# Side chains at the interface of a minibinder and a Clostridium protein

The target is a tetratricopeptide repeat protein from Clostridium.

Target sequence: MGFLLNNDGENDFLLADTYSKDDIFWITLRGLISKGKIDEAEDMLFKEAEKNPSMEIYEIGEKMYSLLANKSEEELKKYNFSKEEIDLGLEDLKRLIDKHSL

Starting binder: PPLSPAEKKAAKQAQMLKDMAQLKAIMKRALAQEDKDLLKFFKEMEGFIKGFIKEVLEEGSEEGKAEAKAVGALLKQAVEKYKAMQ

Here is the predicted structure of the unmutated complex.
Amino acid sequence: MGFLLNNDGENDFLLADTYSKDDIFWITLRGLISKGKIDEAEDMLFKEAEKNPSMEIYEIGEKMYSLLANKSEEELKKYNFSKEEIDLGLEDLKRLIDKHSL
Amino acid sequence: PPLSPAEKKAAKQAQMLKDMAQLKAIMKRALAQEDKDLLKFFKEMEGFIKGFIKEVLEEGSEEGKAEAKAVGALLKQAVEKYKAMQ
């Protein structure tokens, strides 16, 4: 991944006809979390999962919750969030994706 | 070892710059190729992207801020282009 950004003056966006929407979505989610807008990031994720349920959106959700899991409980509490909500959110996302995919 | 406060700030600013550069490149491609699906997606994400741009303008490095301004201009163009294609 890093090597693609360092080669030939081109970056991954030129190879992104498979992942362009997913890249935009992930970058925006990460931006919201960096501002401490965890509830907004969850809203964005779940709205997209309802609209376009897919393996790709579930995988993005896993990345988001993993990022949150790496934060301390003190940091999460500052933003009115908790480690317990991570587990519950991931379970809810899985159910949403599974239900709509049927 | 844990990062100092200055190192944490620099790392956040580096990520902001990388993110803005990537958004800029994707938007430029979507506009050049008149990619209706990508342009539509930028319109749908407009509010969230503006929020991120604002954060970079407030907390980013000078390079990050410059990229964020370019992304903001391209976002306007992407939204206008999509509307014209309706």

Every structure and outcome here comes from computational prediction, and none from measurement.

## The contact faces of helices 1 and 2

The binder's Met45 rests against the target's Phe25, Thr28 and Met44. What does phenylalanine in place of Met45 do?

Result: It scores about level with the starting design, which remains the incumbent, the best so far. The ring trades target Thr28 for Glu48, suggesting room for another hydrophobic shape.

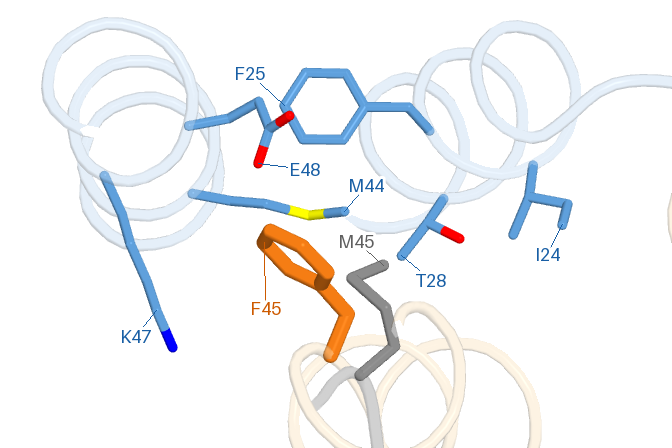
Phenylalanine (orange) in place of Met45 (gray), with target residues including Phe25, Thr28 and Met44 in blue. Here and below, any dashes link polar atoms that lie close in one sampled model; a bond that most other predictions lack is treated as absent in the text.

Binder Asp19 touches target Ile27 and forms a salt bridge with target Arg30. How does isoleucine in place of Asp19 fare?

Result: It is predicted to bind worse. The binder cannot be placed reliably, perhaps because isoleucine offers the arginine no opposite charge.

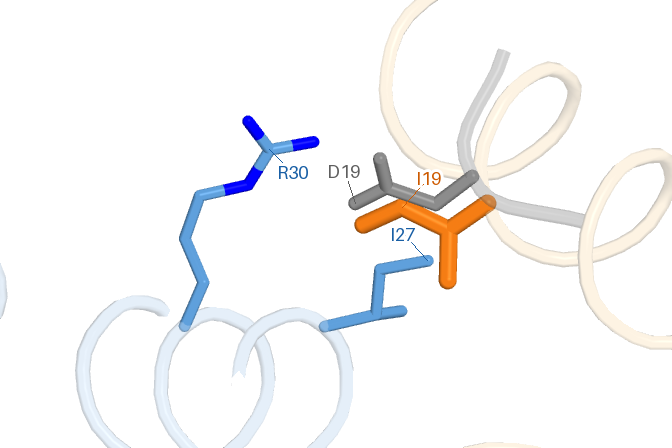
Isoleucine in place of Asp19, with target Ile27 and Arg30.

Binder Leu23 lies against target Ile24 and Ile27, and binder Phe48 against target Met44. What about isoleucine in place of Leu23 together with tyrosine in place of Phe48?

Result: The pair scores above the incumbent and replaces it. Ile23 keeps only target Ile27, Tyr48 adds target Thr28 and Leu32, and binder Phe52 leaves target Gly31. Tyrosine's broader packing may help, but neither substitution is tested alone.

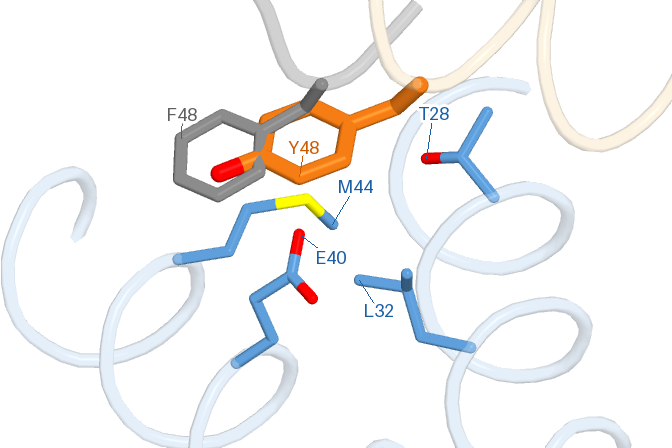
Tyrosine in place of Phe48, with target Thr28, Leu32 and Met44.

Binder Phe52 now shares target Ile27 with Asp19, the partner of target Arg30. What follows from isoleucine in place of Asp19 plus valine in place of Phe52?

Result: The design scores far below the incumbent, and its binding position is uncertain. Shrinking the ring may compound the loss of the salt bridge.

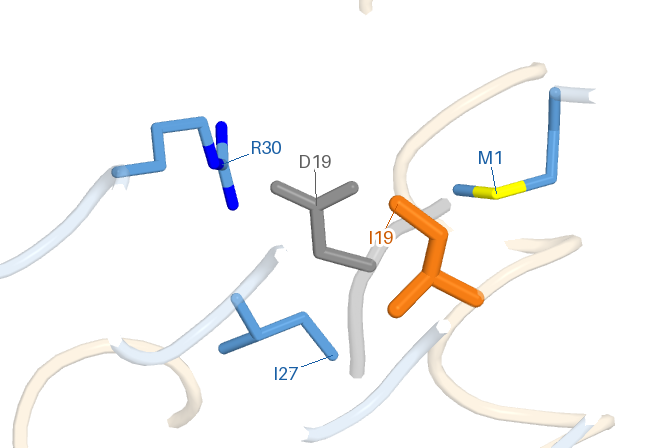
Isoleucine in place of Asp19, with target Met1, Ile27 and Arg30.

## The margins of the interface

The binder's Lys18, Ala21 and Lys28 make no consistent contact with the target. What comes of glutamate in place of Lys18, arginine in place of Ala21 and glutamate in place of Lys28?

Result: Predicted binding is essentially unchanged, and the incumbent stays. None of the new side chains engages the target steadily, which probably explains the tolerance.

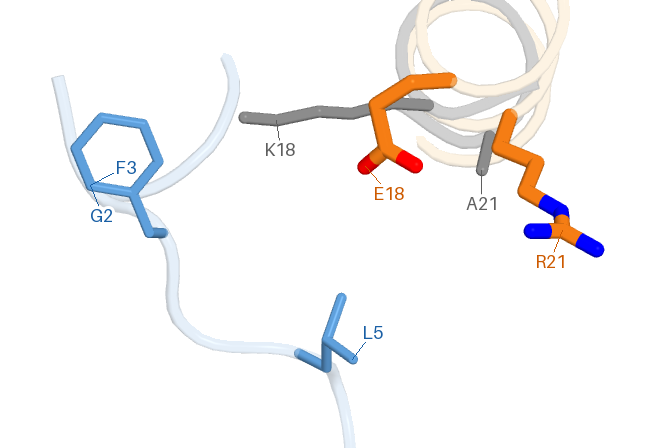
Glutamate in place of Lys18 and arginine in place of Ala21, with target Gly2, Phe3 and Leu5.

Binder Gln33 also lacks a regular partner on the target. How does arginine in place of Gln33 compare?

Result: It scores about the same and is not kept. The arginine finds no lasting partner, and binder Arg29 loses a hydrogen bond to the backbone of target Tyr19 without evident cost.

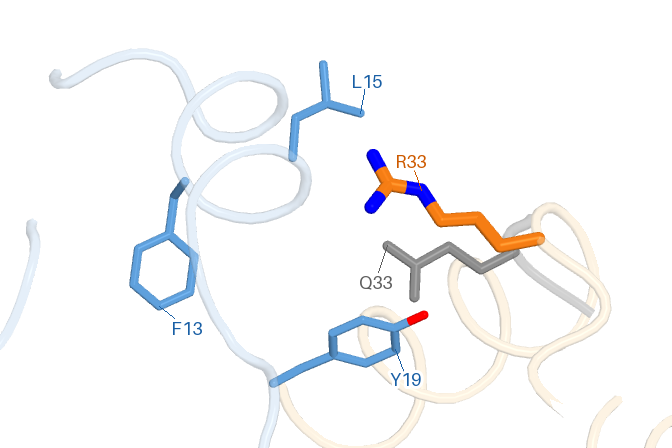
Arginine in place of Gln33, with target Phe13, Leu15 and Tyr19.

Binder Gly51 only grazes target Lys35. What does alanine in place of Gly51 do?

Result: The two designs score much alike, so glycine stays. Alanine generally suits helices, but its contact with the lysine is just as marginal.

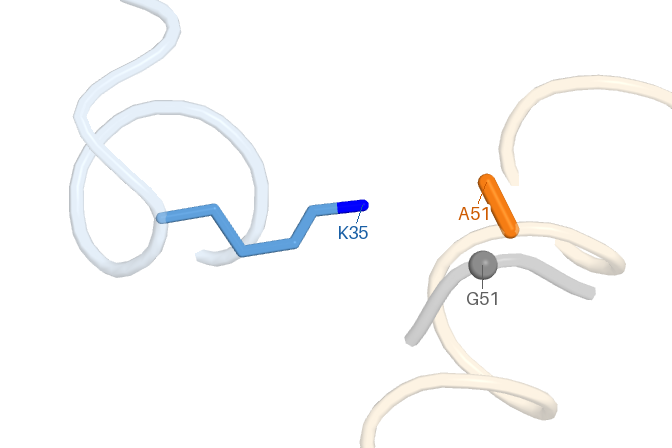
Alanine in place of Gly51, with target Lys35.

## Along the target from Ser20 to Lys35

Binder Phe41 sits against the target's Lys21, Ile24 and Phe25. What happens with glutamine in place of Phe41?

Result: It is predicted to bind far worse, and no dependable arrangement of the complex emerges. A flexible polar amide is probably a poor match for this largely nonpolar patch.

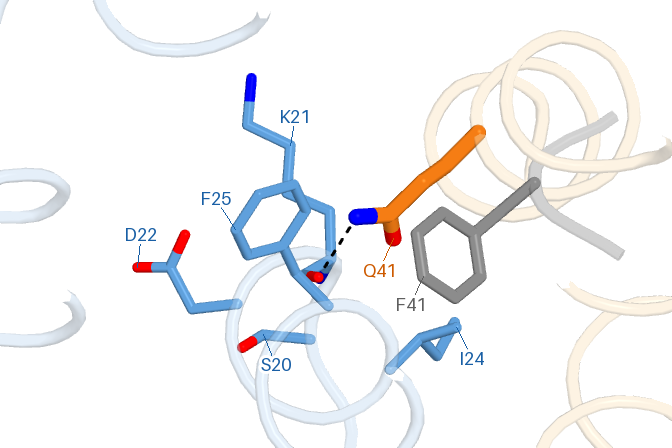
Glutamine in place of Phe41, with target Lys21, Ile24 and Phe25.

Back where the binder meets target Ile27 and Arg30, what about tyrosine in place of Asp19?

Result: This trial scores far below the incumbent, leaving the binder's placement unresolved. As with isoleucine, the missing negative charge is a likely cause.

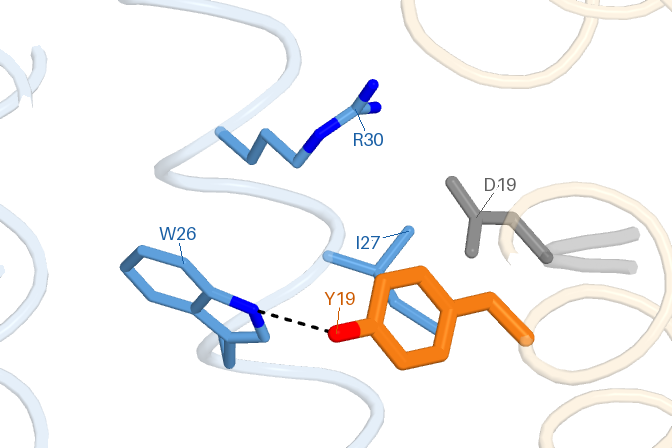
Tyrosine in place of Asp19, with target Trp26, Ile27 and Arg30.

In the binder, Gln33 has no steady partner, Phe41 covers target Lys21, Ile24 and Phe25, and Glu55 leans on target Lys35. What do arginine in place of Gln33, tyrosine in place of Phe41 and aspartate in place of Glu55 do together?

Result: The design is predicted to bind far better and becomes the incumbent. Arg33 brushes target Phe13, Tyr41 gives up target Phe25, and Asp55 forms a salt bridge with target Lys35. Binder Gln22 and Ile26 move from target Tyr19 to target Asp23 and Ser20, respectively. The shorter acid may meet the lysine at a better distance, though this trial cannot apportion credit.

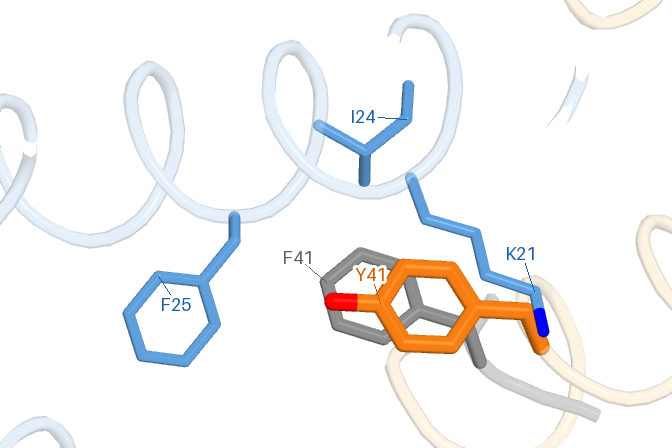
Tyrosine in place of Phe41, with target Lys21, Ile24 and Phe25.

Binder Leu38 now contacts target Ser20. How does valine in place of Leu38 fare?

Result: It scores far below the incumbent. Valine loses steady contact, and despite some added packing elsewhere, the links from binder Arg29 to target Ser20 and from binder Asp37 to target Lys21 disappear. Valine may be too short, and it is also less suited to a helix.

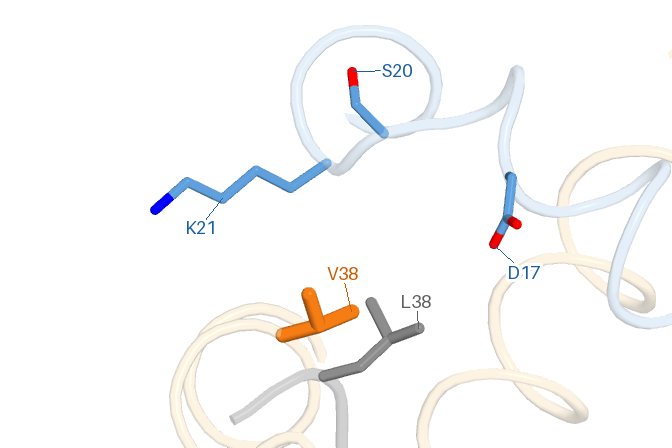
Valine in place of Leu38, with target Asp17, Ser20 and Lys21.

Binder Tyr41 lies on target Lys21 and Ile24. What does glutamate in place of Tyr41 bring?

Result: Predicted binding is far worse, with no trustworthy position for the binder. An opposite charge near the lysine apparently cannot replace the ring's packing.

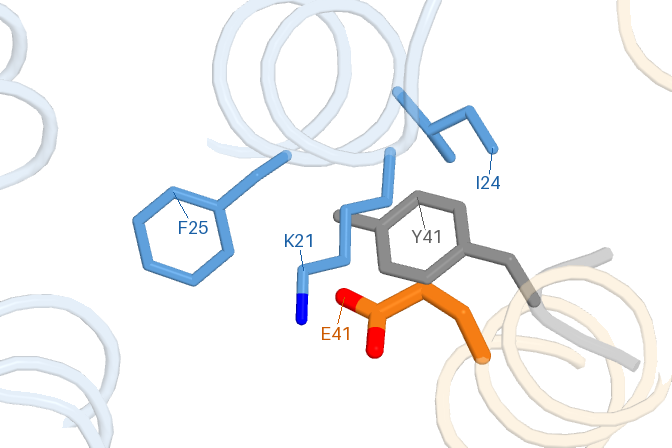
Glutamate in place of Tyr41, with target Lys21, Ile24 and Phe25.

## Around the target's Ile24 and Ile27

Binder Gln22 makes a hydrogen bond to target Asp23 and touches target Ile27. What about isoleucine in place of Gln22?

Result: It is predicted to bind better and is carried forward. The binder shifts, setting Ile22 against target Tyr19 and Ile27, binder Ile26 against that tyrosine, and binder Ala25 against target Leu15 and Ala16. This nonpolar packing seems to outweigh the polar links lost at target Ser20, Lys21 and Asp23.

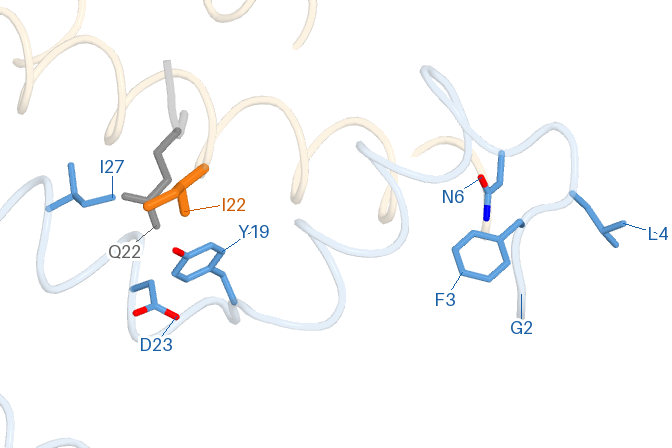
Isoleucine in place of Gln22, with target Tyr19, Asp23 and Ile27.

With binder Tyr41 still on target Lys21 and Ile24, what does phenylalanine in place of Tyr41 do?

Result: It scores above the incumbent and takes over. The ring keeps the same partners, while binder Ala25 gains target Asp12 and binder Leu38 gains target Lys21. The hydroxyl appears to be a burden here, so the earlier gain that included tyrosine probably arose from the accompanying substitutions.

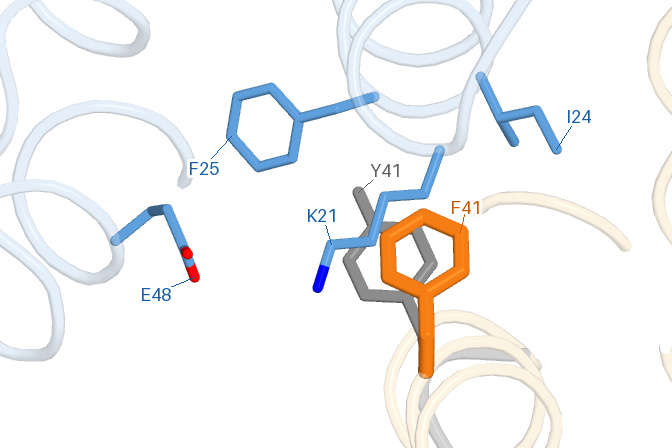
Phenylalanine in place of Tyr41, with target Lys21, Ile24 and Phe25.

Binder Asp19 still contacts target Ile27 and Arg30, while binder Lys24 skims target Asp12. What follows from phenylalanine in place of Asp19 with tyrosine in place of Lys24?

Result: The pair is predicted to bind worse. Phe19 meets target Ile24 and Ile27, and Tyr24 meets target Asp12, but target Arg30 loses both the salt bridge and its contact with binder Gln15. That loss is a plausible cause, though the substitutions are not separated.

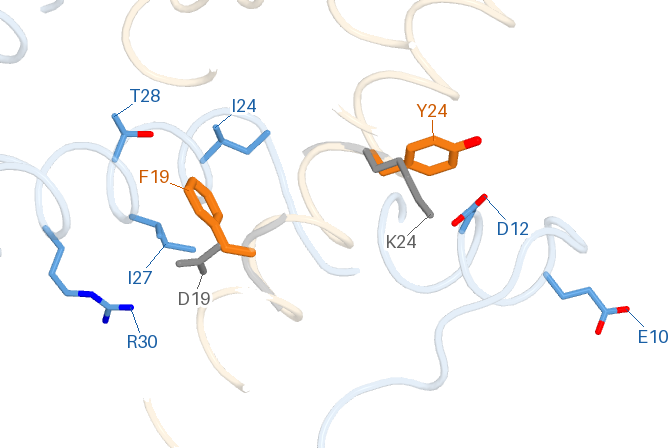
Phenylalanine in place of Asp19 and tyrosine in place of Lys24, with target Asp12, Ile24, Ile27 and Arg30.

Binder Ile49 just reaches target Ile24 and Thr28, and Glu63, on the binder's third helix, has no regular target contact. What about histidine in place of both Ile49 and Glu63?

Result: The design scores far below the incumbent. His49 gains a hydrogen bond to target Thr28 and His63 remains unengaged, so the contacts do not explain the drop.

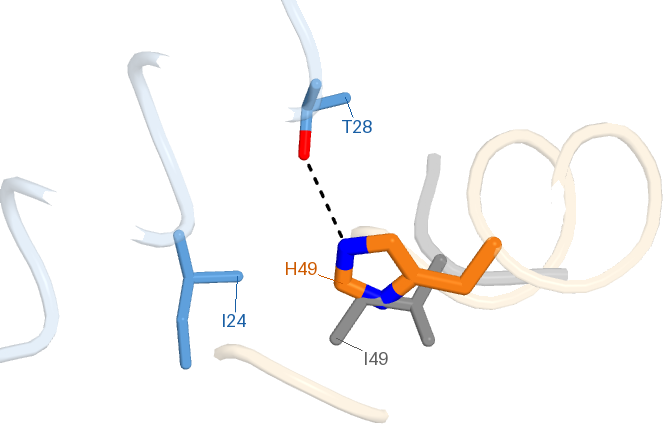
Histidine in place of Ile49, with target Ile24 and Thr28.

Binder Phe41 rests on target Lys21 and Ile24. How does aspartate in place of Phe41 compare?

Result: It is predicted to bind worse. Asp41 forms a salt bridge with target Lys21 but lacks the ring's packing, and binder Met45 exchanges target Thr28 and Met44 for Ile24. Nonpolar coverage again seems to count for more than charge at this position.

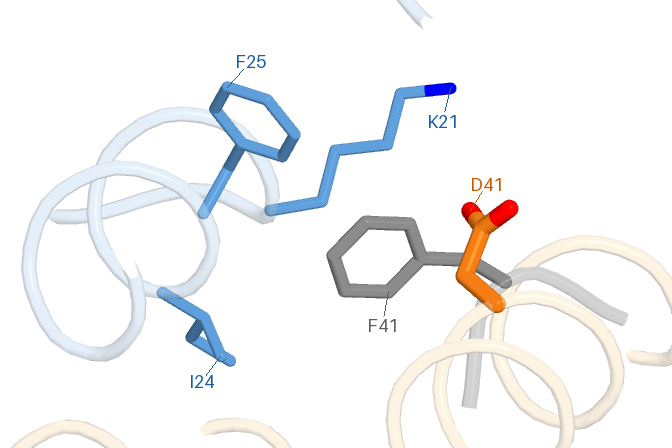
Aspartate in place of Phe41, with target Lys21, Ile24 and Phe25.

## The interface as a whole

The best design is the last incumbent, which is predicted to bind far better than the start. It differs by Ile22, Ile23, Arg33, Tyr48 and Asp55, and has the original phenylalanine at position 41.

Final binder: PPLSPAEKKAAKQAQMLKDMAIIKAIMKRALAREDKDLLKFFKEMEGYIKGFIKDVLEEGSEEGKAEAKAVGALLKQAVEKYKAMQ

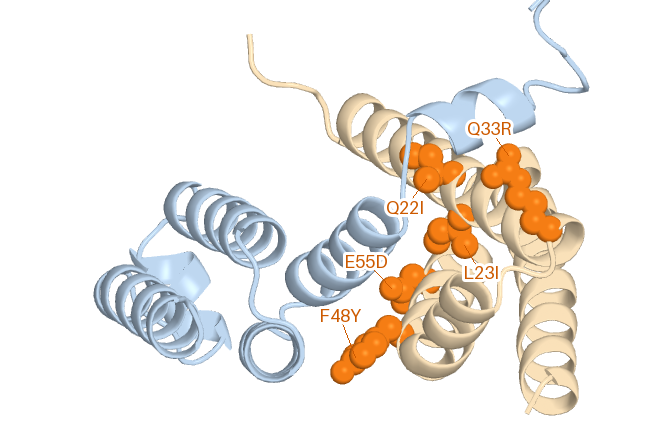
The final complex, with the target pale blue, the binder pale orange and side chains that differ from the start as orange spheres.

The predictions favor a hydrophobic center flanked by charge pairs. The clearest preferences in the binder are phenylalanine at 41 against target Lys21 and Ile24, isoleucine at 22 against target Tyr19 and Ile27, leucine at 38, and aspartate at 19 facing target Arg30. Ile23 against target Ile24, Tyr48 across target Thr28, Leu32 and Met44, and Asp55 beside target Lys35 are supported only in combinations. Binder position 45 accepts methionine or phenylalanine, and the substitutions tried at the margins make little difference.

The predictions argue against glutamine or an acid at binder position 41, an uncharged hydrophobic residue at 19, valine at 38, and paired histidines at 49 and 63. They also caution against judging a substitution by a new salt bridge or hydrogen bond without asking what it displaces.